Engineer: The target is ADP-ribosylglycohydrolase, possibly only one domain of it, and the binder is a nanobody.

Target sequence: MKNKDCPICDKNMLYFERYPKMICHECVELATTKNGKSIKFYNIDHAGGFLSIVNDVKGKDHECFINNLKCYADEARFGGIVIQLSE

Starting binder, the first baseline: QVQLVESGGGVVQAGGSLRLSCAASGSNLDTLSWAWYRQAPGNVRRLVAAISRIVEKTNYEDSVRGRFTISRDNAENTVSLQMNSLKPEDTAIYYCNVYDLSAYGPGGPNSWGQGTQVTVSS

Analyst: Everything said here about structure or binding is a model's prediction; none of it has been measured in an experiment.

Engineer: Step 1 is Y99M, in CDR3. How do you rate it for affinity?

Analyst: Positive, most likely, so M99 enters the baseline. Y99 packs on the target's N43 and H46, and its side chain H-bonds to N43 and to the backbone of G80. M99 keeps the packing but loses both H-bonds, while the binder's N59 gains one to D45. The contacts don't clearly explain the gain; perhaps a flexible, apolar chain simply suits this spot better than a ring.

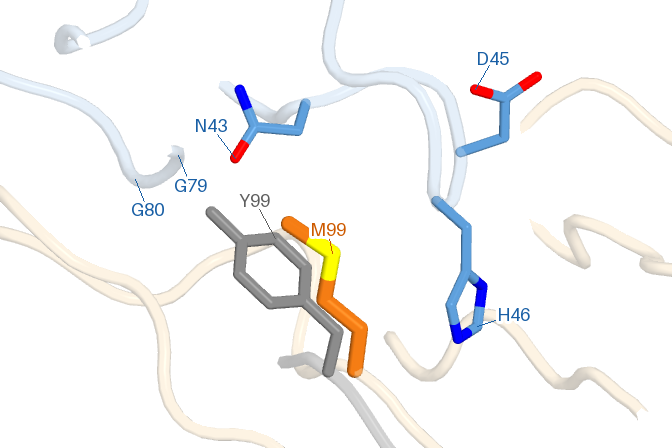
Close-up of Y99M, with the old side chain in gray, the new one in orange and target residues N43, D45, H46, G79 and G80 in blue. In every panel, a dashed line is a polar contact in that particular model; a bond that most other predictions lack is treated as absent in the text.

Engineer: Step 2 is G108N, near the end of CDR3. Does it reduce binding to the target?

Analyst: No, predicted binding holds, and the baseline stays as it is. G108 has no side chain and makes only slight contact with F78, G79 and G80. N108 packs on G79 and H-bonds to N43 and to the backbone of G80, but M99 loses its packing on N43. The new polar contacts are probably offset by that loss.

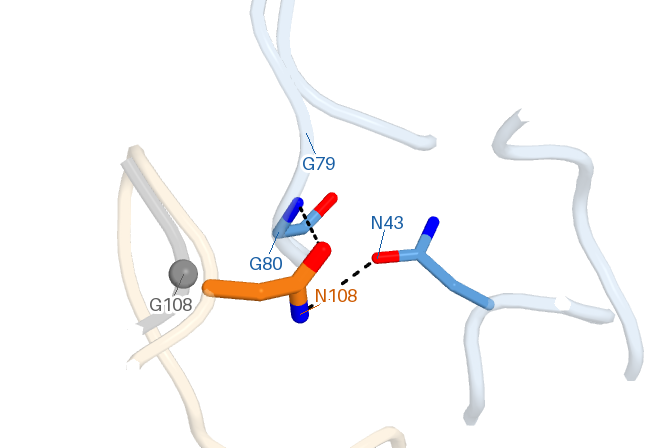
Close-up of G108N beside target residues N43, G79 and G80.

Engineer: Step 3 is A35D, at the end of CDR1. Is it a help, a hindrance, or neither?

Analyst: A hindrance, by prediction, so A35 stays. Both side chains pack on the target's H46. With D35, though, S33 and N97 each lose an H-bond to H46, and S52 no longer packs on D45. A likely reason is that a larger, charged group disturbs a spot where a small apolar one fits.

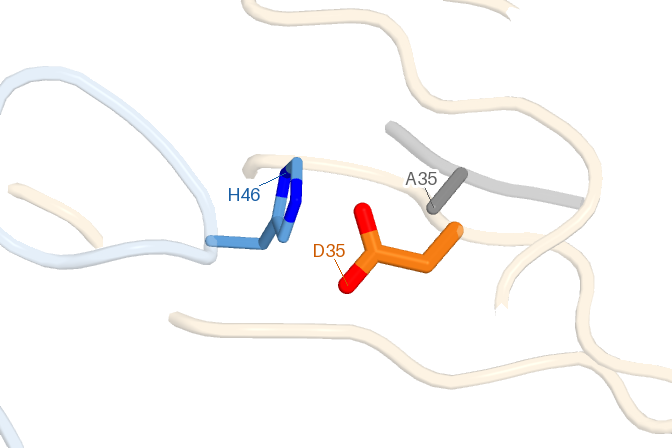
Close-up of A35D beside target residue H46.

Engineer: Step 4 returns to CDR3 with M99S. Does it compromise binding relative to the baseline?

Analyst: Yes, the models expect it to, and M99 stays. M99 packs on N43 and H46, while S99 reaches only H46. The salt bridge between the binder's K57 and the target's D45 also disappears. Serine is probably too short and too polar to replace methionine here.

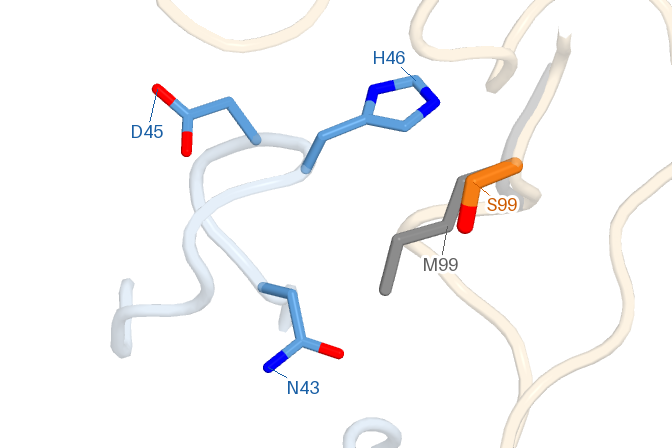
Close-up of M99S beside target residues N43, D45 and H46.

Engineer: Step 5 combines three CDR3 mutations: M99L, G105S and P106G. Is the variant a stronger or a weaker candidate?

Analyst: Much weaker, it seems from the predictions, and the baseline is unchanged. In the baseline, M99 packs on N43 and H46, the backbone of G105 pairs with that of I81, and P106 packs on F16, Y19 and M22. The variant has no reliable predicted pose, so its new contacts can't be read. Losing proline's apolar surface may contribute, but the three mutations can't be separated.

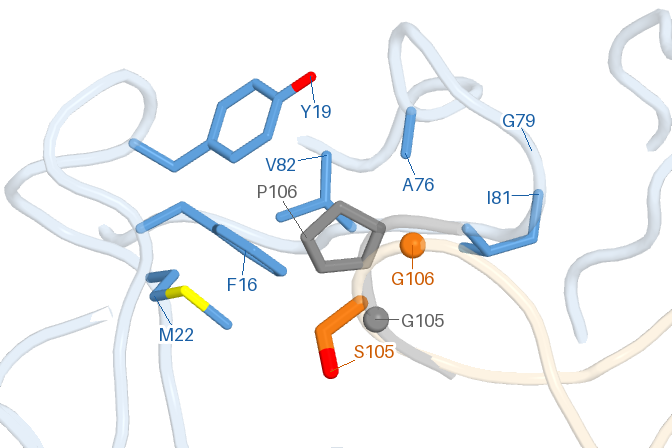
Close-up of P106G and G105S beside target residues F16, Y19, M22, A76, G79, I81 and V82.

Engineer: Step 6 pairs S33H in CDR1 with S102A in CDR3. How would you describe the impact on binding?

Analyst: Negative, most likely, so neither mutation is kept. S33 packs on D45 and H-bonds to H46; H33 packs on both residues but makes no H-bond. A102 still packs on Y42, as S102 does. Around D45, packing from S52, the K57 salt bridge and the N59 H-bond are all lost. Histidine's bulk may crowd this area, though the pair doesn't isolate its effect.

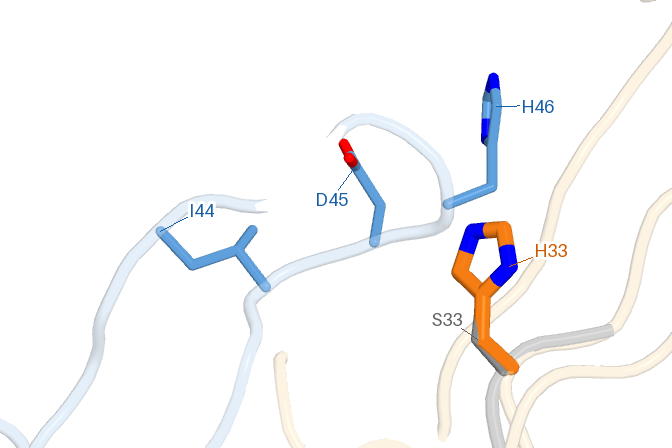
Close-up of S33H beside target residues I44, D45 and H46.

Engineer: Step 7 is G108L, at the position that takes asparagine in step 2. How do you rate it for affinity?

Analyst: Positive, most likely, and L108 joins the baseline. Where G108 offers almost nothing, L108 packs on N43, G79 and G80. This comes despite two losses: M99's packing on N43 and a backbone H-bond between A103 and I81. The likely reason is that an apolar side chain covers a surface that glycine leaves open.

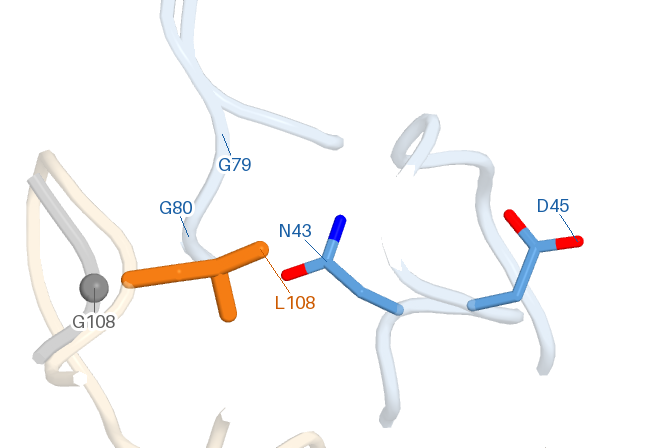
Close-up of G108L beside target residues N43, D45, G79 and G80.

Engineer: Step 8 is S52N, in CDR2. Does it reduce binding to the target?

Analyst: Yes, by a large predicted margin, so S52 stays. Both side chains H-bond to the backbone of I44, but only S52 packs on D45. S33 also loses its packing on D45 and its H-bond to the backbone of H46. Asparagine is probably too large for this spot, although the listed losses look modest for so big a drop.

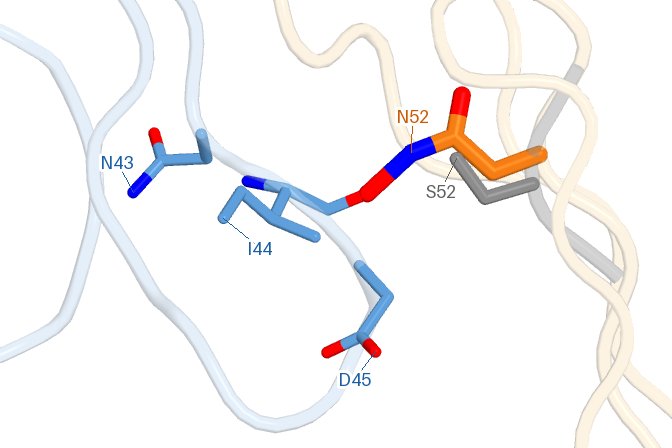
Close-up of S52N beside target residues N43, I44 and D45.

Engineer: Step 9 pairs V55I in CDR2 with M99R in CDR3. Is it a help, a hindrance, or neither?

Analyst: Neither, really, according to the predictions, so V55 and M99 stay. I55 packs on I44 just as V55 does. R99 keeps the packing on H46 and adds an H-bond to that residue's backbone, while S33 also comes to pack on H46. The contacts don't show why these additions bring no predicted gain.

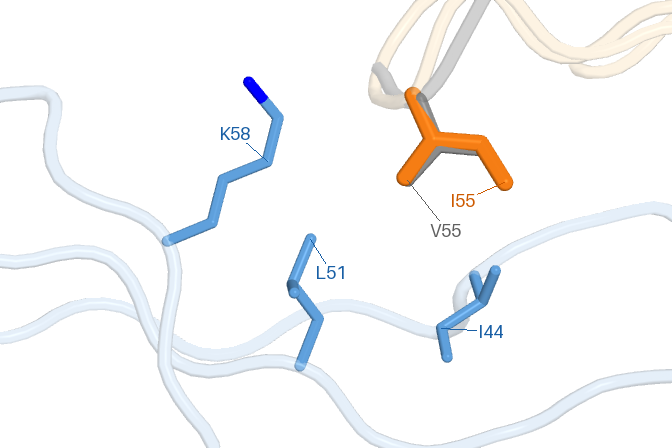
Close-up of V55I beside target residues I44, L51 and K58.

Engineer: Step 10 is G107A, in CDR3. Does it compromise binding relative to the baseline?

Analyst: Yes, it is predicted to, and G107 stays. The backbone H-bond with G79 survives, and A107 adds packing on G79. But L108 loses its packing on N43 and G79, and K57 loses its salt bridge with D45; M99 regains N43. Even one extra methyl group is probably enough to disturb L108 next door.

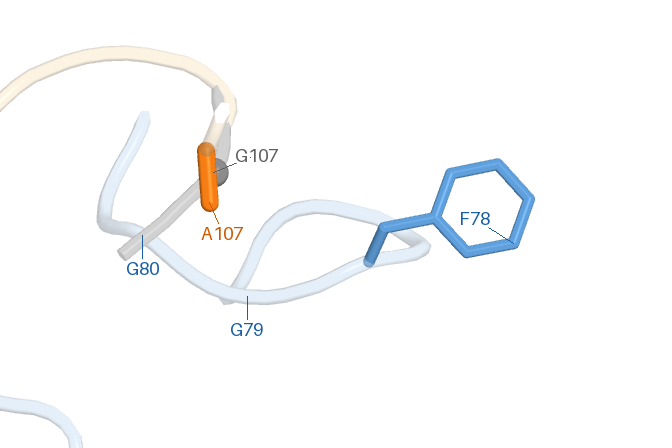
Close-up of G107A beside target residues F78, G79 and G80.

Engineer: Step 11 makes three mutations: S52L and I54A in CDR2, and L108Y in CDR3. Stronger or weaker?

Analyst: Much weaker, it seems from the predictions, so all three are dropped. In the baseline, S52 H-bonds to the backbone of I44 and packs on D45, I54 packs on Y42 and L51, and L108 packs on N43, G79 and G80. The variant's pose can't be trusted, so no replacement contacts can be described. Leucine can't make serine's side-chain H-bond, and alanine trims I54's apolar surface, but the blame can't be divided.

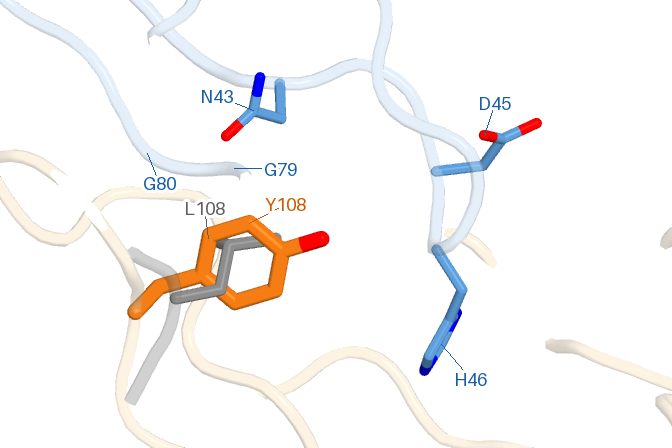
Close-up of L108Y beside target residues N43, D45, H46, G79 and G80.

Engineer: Step 12 pairs S33K in CDR1 with I54V in CDR2. How would you describe the impact on binding?

Analyst: Strongly negative, most likely, and the baseline holds. S33 packs on D45 and H-bonds to H46 and to its backbone, while I54 packs on Y42 and L51. Again the prediction settles on no dependable pose. A long, charged lysine in place of a small serine is the more drastic change, but this pair can't prove it is the cause.

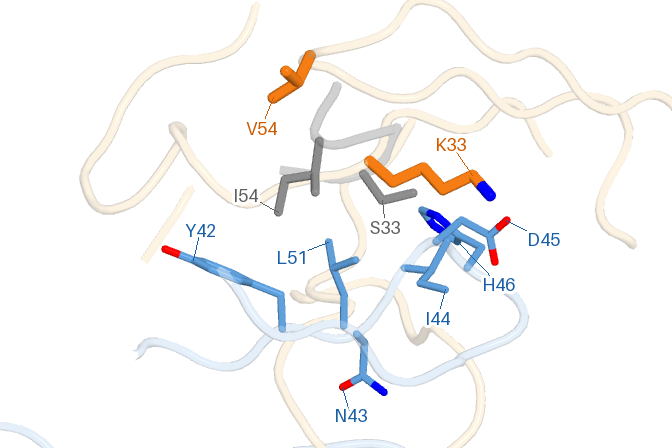
Close-up of S33K and I54V, with the variant laid onto the earlier design's pose, beside target residues Y42, N43, I44, D45, H46 and L51.

Engineer: Step 13 makes two CDR2 mutations, R53S and V55I. How do you rate them for affinity?

Analyst: Positive, most likely, and both enter the baseline. Residue 53 has no steady target contact as either arginine or serine. V55 packs on I44, while I55 packs on I44 and K58, and S33 gains packing on H46. The larger apolar side chain at 55 may help by reaching further, but R53S could contribute too.

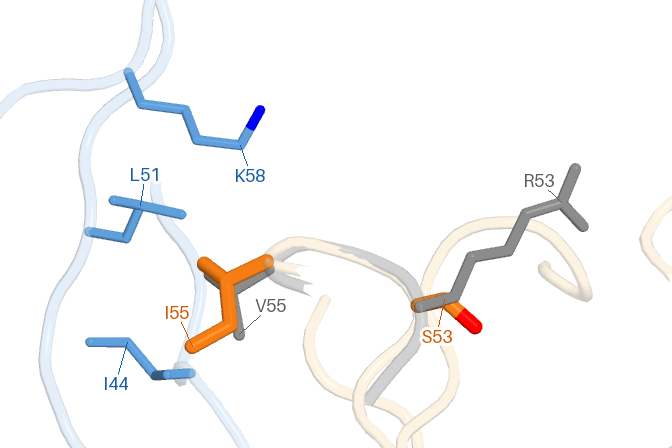
Close-up of V55I and R53S beside target residues I44, L51 and K58.

Engineer: Step 14 combines three CDR3 mutations: M99R, S102A and L108F. Does this reduce binding to the target?

Analyst: No, it is predicted to increase it, and all three join the baseline. R99 packs on H46, as M99 does, and adds an H-bond to its backbone. A102 keeps the packing on Y42. L108 packs on N43, G79 and G80; F108 packs on N43, H46, G48 and G79. The broad aromatic ring may cover this surface better, but the gain belongs to the trio.

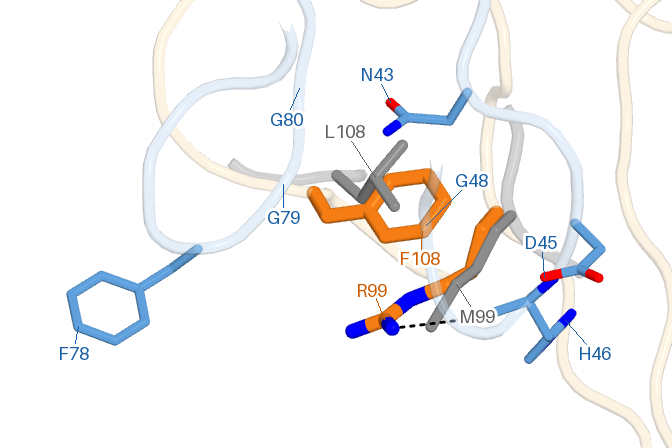
Close-up of L108F and M99R beside target residues N43, D45, H46, G48, F78, G79 and G80.

Engineer: Step 15 is R99Y, which restores the starting residue at that position. A help, a hindrance, or neither?

Analyst: A large hindrance, by prediction, so R99 stays. Y99 packs on N43, D45 and H46 and H-bonds to N43 and to the backbone of G80. It gives up R99's H-bond to the backbone of H46, and F108 loses its packing on H46. The contacts don't account for so large a drop; two bulky rings, Y99 and F108, may compete for space.

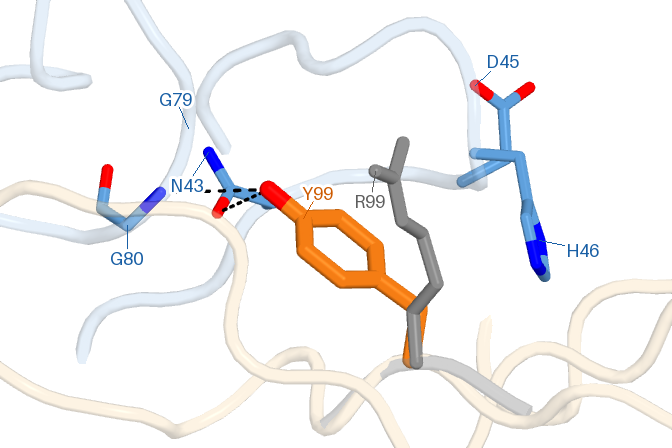
Close-up of R99Y beside target residues N43, D45, H46, G79 and G80.

Engineer: Step 16 is L101V, in the middle of CDR3. Does it compromise binding relative to the baseline?

Analyst: Yes, the models expect it to, and L101 stays. Both residues keep the backbone H-bond with N43 and pack on N43 and D45, but V101 loses I44. I54 gains packing on L51 and F108 on D45, without making up the difference. Valine is also apolar, so its smaller size is the likely problem.

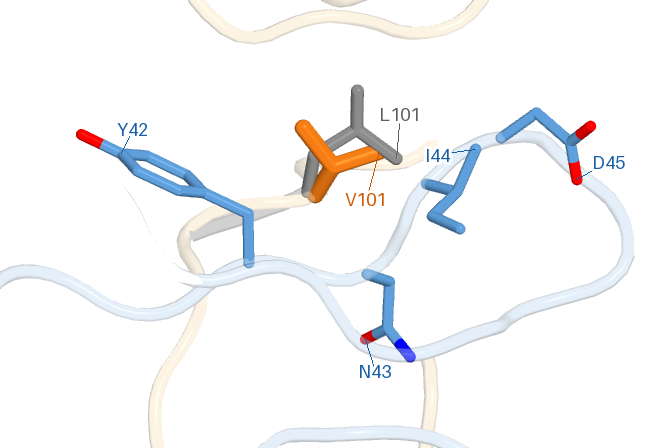
Close-up of L101V beside target residues Y42, N43, I44 and D45.

Engineer: Step 17 is S33Q, in CDR1. Is it a stronger or a weaker candidate?

Analyst: Much weaker, it seems from the predictions, so S33 stays. Q33 still packs on D45 and H46 but loses both of serine's H-bonds, to H46 and to its backbone. Y37 and N97 lose contacts with H46, and S52 loses D45; F108 gains D45. Glutamine is polar too, so its extra length is the likelier fault.

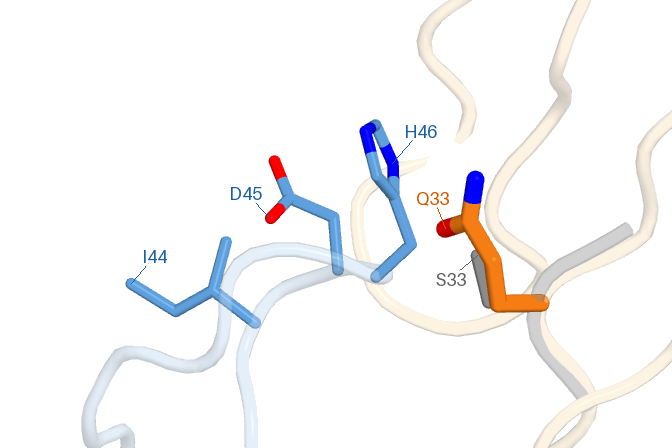
Close-up of S33Q beside target residues I44, D45 and H46.

Engineer: Step 18 pairs G105L with P106N, both in CDR3. How would you describe the impact on binding?

Analyst: Strongly negative, most likely, and neither is kept. L105 keeps the backbone H-bond with I81 and packs on F16, Y19, M22 and V82, the patch P106 covers in the baseline. N106 hardly contacts the target. Y104 loses M22, and F108 loses N43 and H46. The leucine probably displaces its neighbors, though the pair can't be separated.

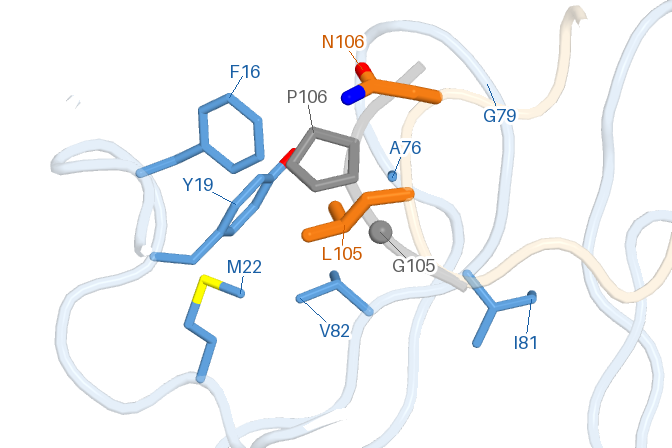
Close-up of G105L and P106N beside target residues F16, Y19, M22, A76, G79, I81 and V82.

Engineer: Which design is the overall best?

Analyst: The baseline set at step 14, predicted to bind far better than the starting design. It carries R53S, V55I, Y99R, S102A and G108F.

Final binder sequence: QVQLVESGGGVVQAGGSLRLSCAASGSNLDTLSWAWYRQAPGNVRRLVAAISSIIEKTNYEDSVRGRFTISRDNAENTVSLQMNSLKPEDTAIYYCNVRDLAAYGPGFPNSWGQGTQVTVSS

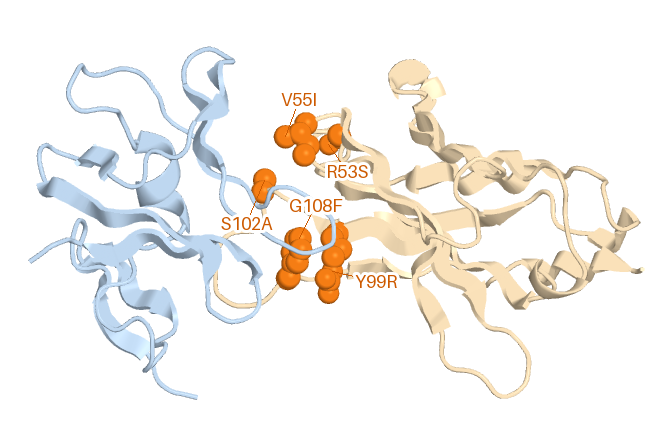
The whole final complex, with the target in pale blue, the binder in pale orange and the side chains that differ from the start as orange spheres.

Engineer: What does this target want from a binder?

Analyst: The predictions favor a CDR3 that lays apolar side chains on the target while its backbone pairs with target strands. Y104 looks central: it packs on M22, I23, H25, V28, I81, V82 and I83 and H-bonds to the backbones of I23 and I83, though no step tests it. P106 covers F16, Y19, M22 and V82. G105 and G107 pair with the backbones of I81 and G79. Alanine at 107 is predicted to hurt; changes at 105 and 106 fail only in combinations.

At 108, an apolar side chain is favored: leucine beats glycine, and asparagine brings no gain. Phenylalanine looks good, but only alongside other mutations. L101 should keep its full length.

Around D45 and H46, small residues are favored. S33 combines small size with H-bonds, and glutamine there is predicted to be very costly; histidine and lysine also fail, but in pairs. A35 should not become aspartate, nor S52 asparagine.

Position 99 favors a long, flexible side chain. Methionine outranks both tyrosine and serine, and arginine far outranks tyrosine once F108 is present. More contacts don't guarantee a better prediction, as tyrosine shows. Isoleucine at 55 is promising but never tested alone, and the separate effects of R53S and S102A remain open.